# Side-chain swaps in a minibinder for a FixJ family response regulator

The target was a FixJ family two-component response regulator.

Target sequence: MSATPYLVSVVDDDLSVRESLQDLLRAFCHRVETFASAEEFLASEAATLSDCLILDIGMPGMTGPELQREMASRRLHTPIVFITALKDETLRLQLIKRGAVDCLYKPLGAAGLQLALGSALKKRSQ

Starting binder: PLPPTQMTREQRRRFYARVFQRMLPLWRADKKRQAEEEGPLSPEELAREEREFAEDFGEVYAALPQ

Backbone model:
Amino acid sequence: MSATPYLVSVVDDDLSVRESLQDLLRAFCHRVETFASAEEFLASEAATLSDCLILDIGMPGMTGPELQREMASRRLHTPIVFITALKDETLRLQLIKRGAVDCLYKPLGAAGLQLALGSALKKRSQ
Amino acid sequence: PLPPTQMTREQRRRFYARVFQRMLPLWRADKKRQAEEEGPLSPEELAREEREFAEDFGEVYAALPQ
Repeated sequence: MSATPYLVSVVDDDLSVRESLQDLLRAFCHRVETFASAEEFLASEAATLSDCLILDIGMPGMTGPELQREMASRRLHTPIVFITALKDETLRLQLIKRGAVDCLYKPLGAAGLQLALGSALKKRSQ
Repeated sequence: PLPPTQMTREQRRRFYARVFQRMLPLWRADKKRQAEEEGPLSPEELAREEREFAEDFGEVYAALPQ
């Protein structure tokens, strides 16, 4: 296991979600950065430094799936775990086929999130 | 705030309790939205799912390195 904590970035336009996930991920002993928009994330150093990205699908401006595509075009291969409020299995399967580690439905459970993060962190080395 | 690896056991317990208290309202809001989109659960099913959410949270915390 790494002795250095991982950096997990959270992109979600809902402040309550960002605050709750920040606290939960810190309880898992990760470093956490949060962003209110995909654009904010892309402008930051976290875009290249994150070991995992937790990414909301439905955001104003650039959506989660659009951010996934933009990162690919920039050759940024950060493992992505999507989160979504809407149950849409067709979209979920498409995002996984495009390389997402997982797509979790809200409400998020602690165990489900921890498992998805574990999978993502194993993939961070490509 | 202190990273969890630098907290005492009691500080971690209190921190994790606060994390749960922040997440529970979000869980409830999400369940309400789901009921509007997918139809409501019975009161008994909803109560059971809330207990499962709380138990899941507690089990994950108990399994974290101390």

Nothing was tested at the bench, so all structures and effects on binding described here are a model's predictions.

## 1. Phe15 to Asn, Arg22 to Gln

In the binder's first helix, Phe15 lay against target Asp23, Arg26 and Ala27, and Arg22 formed salt bridges with target Glu19 and Asp23. The design ranked far below its parent, the starting binder, and was dropped. It could not be placed reliably on the target. Losing the ring, the positive charge or both may have been responsible.

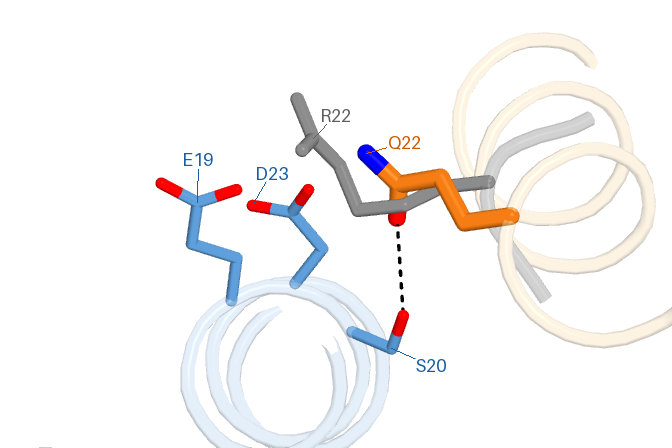
Binder Arg22 to Gln by target Glu19, Ser20 and Asp23, with the old side chain gray, the new one orange and target residues blue. Here and below, any dashes link polar atoms that lie close in one sampled model; the text goes by what most predictions agree on, which may be fewer bonds.

## 2. Pro43 to Glu, Glu55 to Arg, Gly58 to Phe

These residues of the binder's second helix had no lasting contact with the target. The design ranked higher and became the parent. The new side chains made none either, so contacts did not explain the gain. Replacing glycine or proline can steady a helix, but no swap was tested alone.

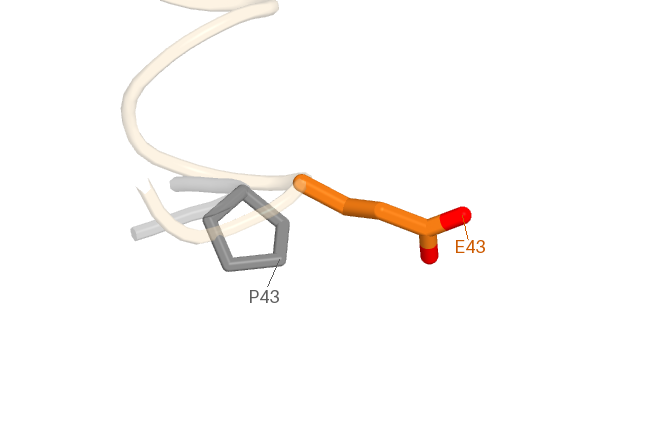
Binder Pro43 to Glu, with no target residue near enough to draw.

## 3. Pro4 to Leu, Trp27 to Tyr, Phe57 to Asn

Binder Pro4, in the N-terminal loop, touched target Arg26. Trp27 rested on target Pro107, and Phe57 on target Leu24 and Ala110. Predicted binding was much weaker, and the parent stayed. No dependable binding arrangement emerged. A polar asparagine would plausibly suit that nonpolar patch poorly, though the other swaps could also have contributed.

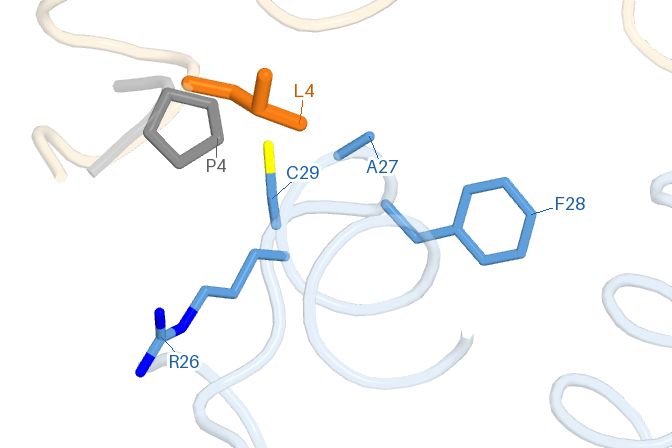
Binder Pro4 to Leu, overlaid on the parent's pose, by target Arg26, Ala27, Phe28 and Cys29.

## 4. Ala63 to Gly

Binder Ala63, at the end of the second helix, did not consistently touch the target. The design ranked far lower and was discarded. Its position on the target became uncertain. Glycine's flexibility may have frayed the helix between binder Val60 and Leu64, both of which had met target Phe28.

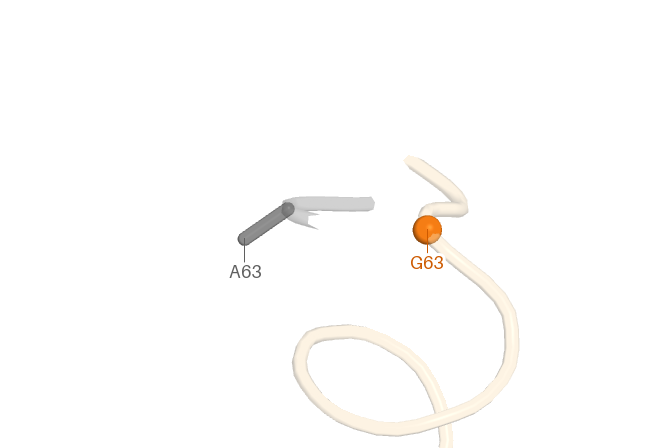
Binder Ala63 to Gly, overlaid on the parent's pose, with no target residue in range.

## 5. Tyr61 to Met

Binder Tyr61, in the second helix, had no persistent target contact. With methionine the design was predicted to bind more tightly, and it became the parent. Met61 packed against target Phe28, although binder Phe57 lost its contacts with target Leu24 and Ala110. A nonpolar side chain without tyrosine's hydroxyl probably settled more easily onto this hydrophobic surface.

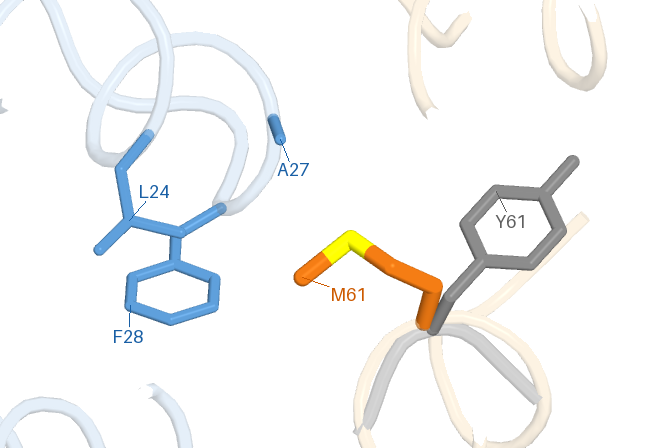
Binder Tyr61 to Met by target Leu24, Ala27 and Phe28.

## 6. Ala47 to Glu

Binder Ala47 sat in the second helix, clear of the target. The ranking hardly moved, and the parent was retained. Glutamate found no partner on the target either, which probably made the added charge unimportant.

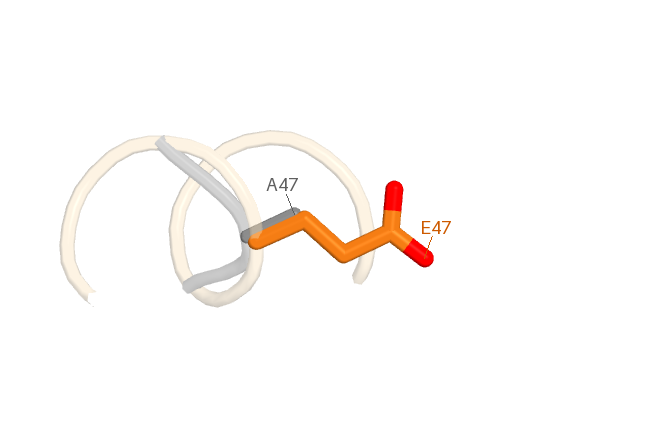
Binder Ala47 to Glu, with no target residue close enough to show.

## 7. Glu38 to Asp

Binder Glu38, late in the first helix, formed a salt bridge with Lys87 in a target loop. The design ranked about level with the parent, which stayed. The shorter aspartate lost the bridge, suggesting that this ion pair contributed little, as is common where water competes for the charges.

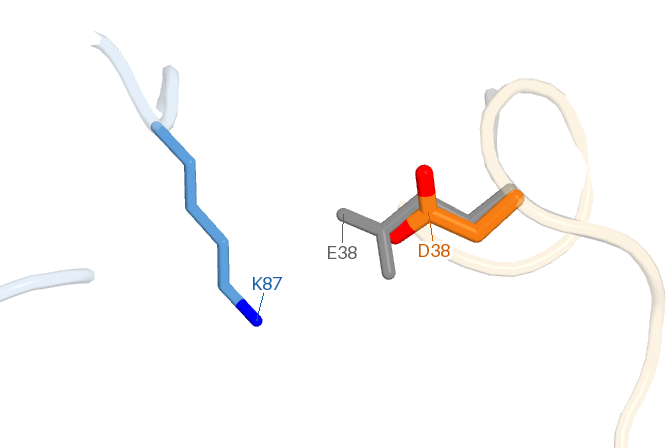
Binder Glu38 to Asp by target Lys87.

## 8. Leu26 to Tyr

Binder Leu26, in the first helix, fitted against target Ser16 and Val17. The swap was predicted to weaken binding greatly and was rejected. Tyrosine kept Val17 but lost Ser16. Elsewhere, binder Leu2 and Pro4 let go of target Arg26, and binder Val19 left target Leu24. The large ring may have fitted badly enough to shift the binder.

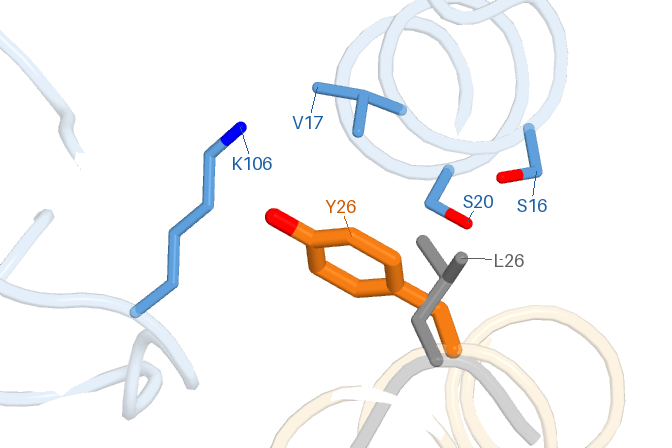
Binder Leu26 to Tyr by target Ser16, Val17, Ser20 and Lys106.

## 9. Asp56 to Glu, Leu64 to Gln

Binder Asp56, in the second helix, hydrogen-bonded to the backbone of target Ala110 and Ala111. Leu64, in the binder's tail, touched target Phe28. Predicted binding was essentially unchanged, so neither swap was kept. Both replacements preserved those contacts. Either acid could apparently serve here, likely by accepting hydrogen bonds from exposed amides at the start of a target helix.

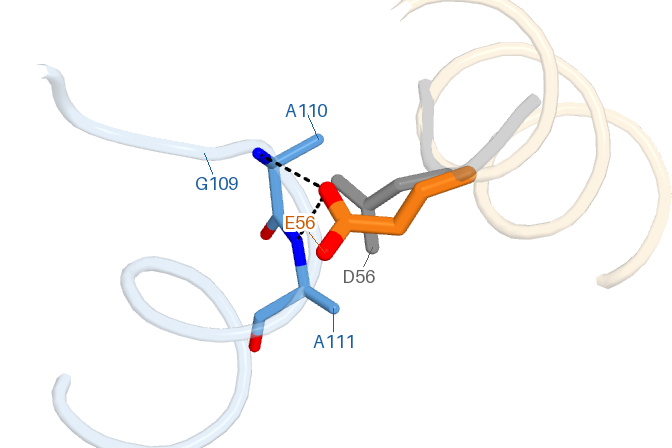
Binder Asp56 to Glu by target Gly109, Ala110 and Ala111.

## 10. Pro25 to Ala, Met61 to Phe

Binder Pro25 lay within the first helix without engaging the target, while Met61 touched target Phe28. This design ranked higher and took over as parent. Phe61 spread across target Leu24, Ala27 and Phe28, plausibly offering a broader nonpolar face than methionine without tyrosine's hydroxyl. Ala25 made no contact but may have regularized the helix, so the credit could not be divided.

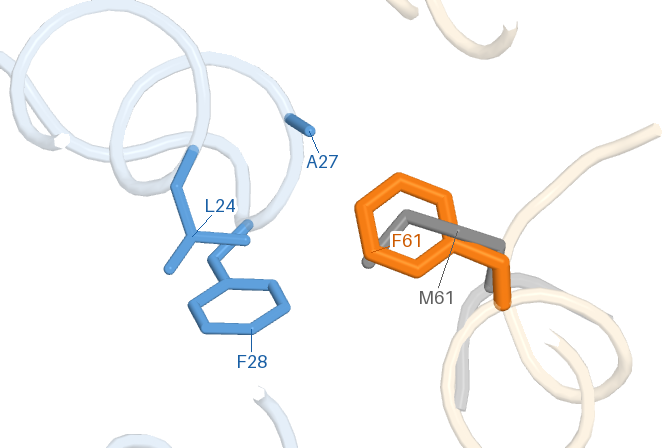
Binder Met61 to Phe by target Leu24, Ala27 and Phe28.

## 11. Arg22 to Ala, Asp30 to Phe

Binder Arg22 paired with target Glu19 and Asp23 and made a backbone hydrogen bond with target Ser20. Binder Asp30 leaned on target Pro107. The design fell far below the parent and was set aside. The model found no convincing complex. Alanine could not supply the salt bridges, although added bulk at position 30 was another possible cause.

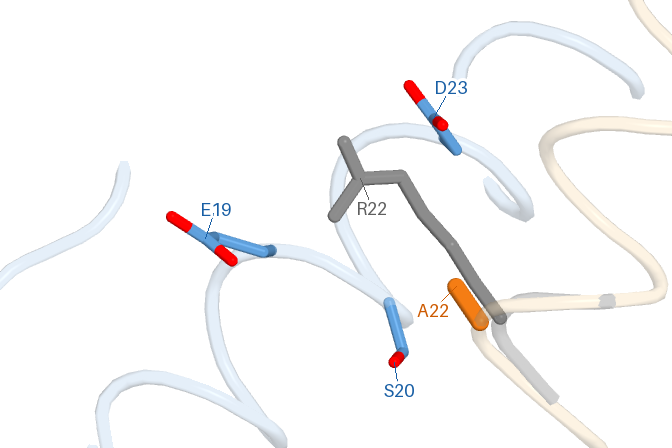
Binder Arg22 to Ala, overlaid on the parent's pose, by target Glu19, Ser20 and Asp23.

## 12. Phe15 to Tyr, Val60 to Leu

Binder Phe15 covered target Asp23, Arg26 and Ala27, and Val60 nestled against target Phe28, Ala110 and Ala111. The design was predicted to bind more weakly and was not kept. Tyr15 gained hydrogen bonds to the backbone of target Asp23 and Ala27, while Leu60 traded Ala111 for target Gln114. Binder Asp56 and Leu2, however, lost their hydrogen bonds to the target. Either larger side chain may have nudged the surfaces apart.

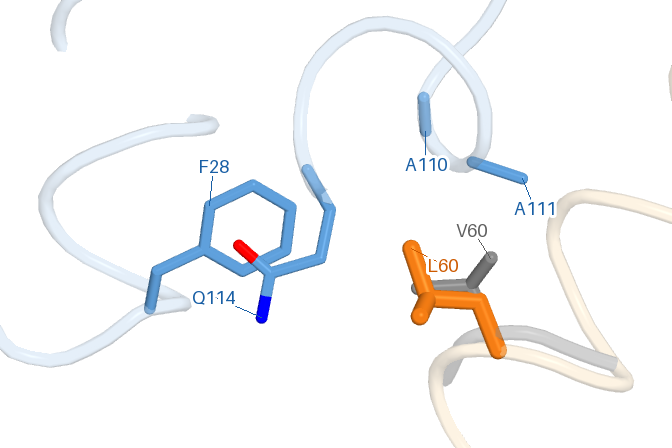
Binder Val60 to Leu by target Phe28, Ala110, Ala111 and Gln114.

## 13. Leu2 to Asn, Thr5 to Ile, Leu26 to Ile

In the binder's N-terminal loop, Leu2 made a backbone hydrogen bond with target Arg26, and Thr5 grazed target Cys29. Binder Leu26 met target Ser16 and Val17. The design ranked much lower, leaving the parent in place. Neither new loop residue held the target, whereas Ile26 kept leucine's contacts and added target Ser20. A loosened loop might explain the loss, as might isoleucine's different branching.

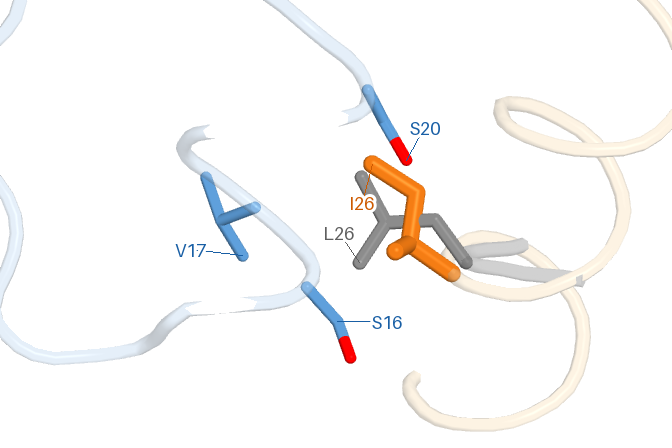
Binder Leu26 to Ile by target Ser16, Val17 and Ser20.

## 14. Tyr16 to Trp, Arg22 to His, Leu64 to Lys

Binder Tyr16 touched target Ala27, Arg22 bridged target Glu19 and Asp23, and Leu64 lay on target Ala27 and Phe28. Much weaker binding was predicted, and the swaps were dropped. Trp16 moved to target Phe28, and His22 touched target Asp23 and Leu24 without salt bridges. Lys64 lost contact, and the binder's N-terminal loop released target Arg26. Short and mostly uncharged, histidine was probably a poor substitute for arginine, though its effect was not isolated.

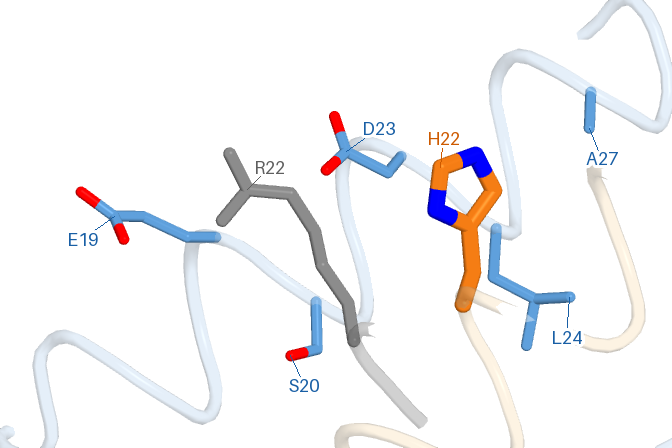
Binder Arg22 to His by target Glu19, Ser20, Asp23, Leu24 and Ala27.

## 15. Phe57 to Tyr

In the parent, binder Phe57 only brushed target Ala110. The design ranked about the same and was not adopted. Tyrosine packed against target Leu24, Gly109 and Ala110 and hydrogen-bonded to the backbone of target Leu108. Meanwhile, binder Arg22 lost its packing against target Glu19 and its hydrogen bond with target Ser20, which may have offset the gains.

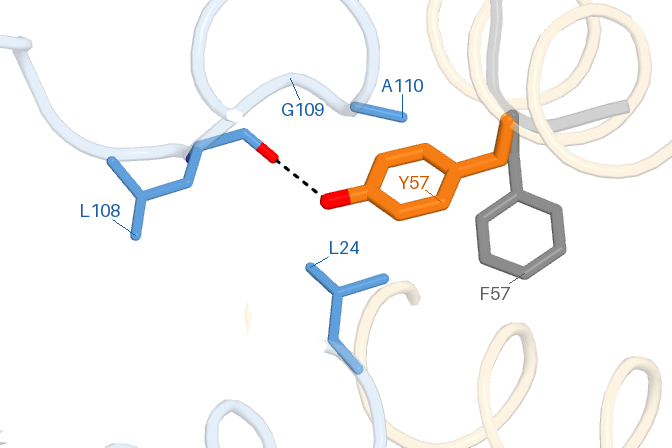
Binder Phe57 to Tyr by target Leu24, Leu108, Gly109 and Ala110.

## 16. Lys31 to Glu, Asp56 to Leu

Binder Lys31 skimmed target Pro107, and Asp56 hydrogen-bonded to the backbone of target Ala110 and Ala111. The design ranked lower, and the parent stood. Glu31 kept the faint contact, but Leu56 no longer held the target. Unlike aspartate or glutamate, leucine has no side-chain hydrogen-bond acceptor, making it the likelier cause, although the charge reversal was not tested separately.

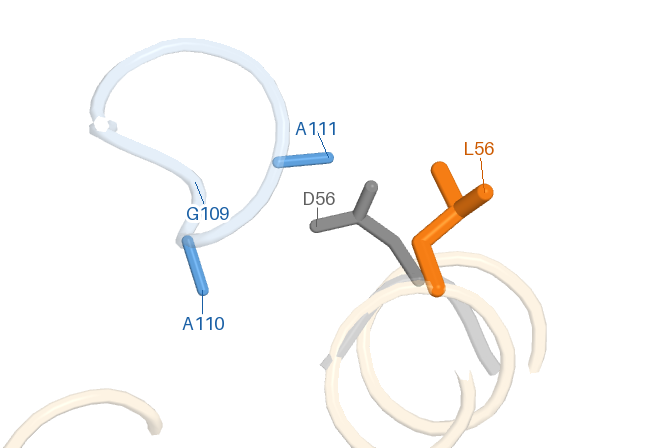
Binder Asp56 to Leu by target Gly109, Ala110 and Ala111.

## What the target wants from a binder

Design 10 was the best overall and ranked far above the start, with a confidently predicted interface. It carried Pro25 to Ala, Pro43 to Glu, Glu55 to Arg, Gly58 to Phe and, by way of methionine, Tyr61 to Phe.

Final binder: PLPPTQMTREQRRRFYARVFQRMLALWRADKKRQAEEEGPLSEEELAREEREFARDFFEVFAALPQ

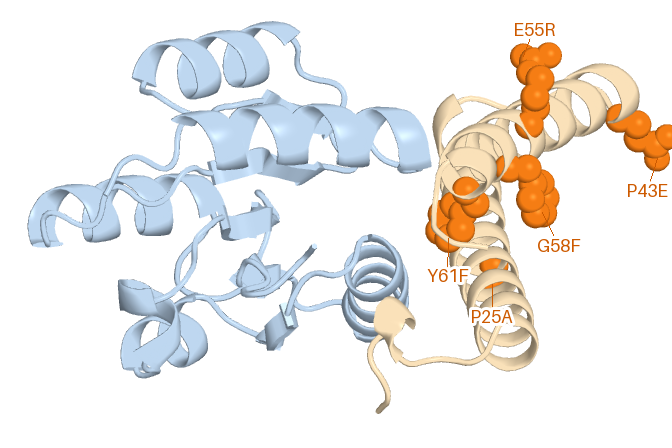
The final complex, with the target pale blue, the binder pale orange and side chains that differ from the start as orange spheres.

The predictions favored nonpolar cover for target Leu24, Ala27 and Phe28, supplied by binder Phe15, Val19, Met23, Val60 and Phe61. At binder position 61, methionine beat tyrosine, and the best design held phenylalanine. Leucine was preferred at binder position 26, against target Ser16 and Val17.

Among polar contacts, the predictions favored binder Arg22 facing target Glu19 and Asp23, and aspartate or glutamate at binder position 56 facing the backbone of target Ala110 and Ala111. Designs lacking either ranked lower, though all carried other swaps too. The salt bridge to target Lys87 appeared dispensable.

The clearest things to avoid were tyrosine at binder position 26 and glycine at 63, each predicted to be very costly alone. Loosening the binder's N-terminal loop from target Arg26 also accompanied several losses. Extra contacts did not guarantee a higher rank, and the predictions favored designs that added packing while preserving the main polar anchors.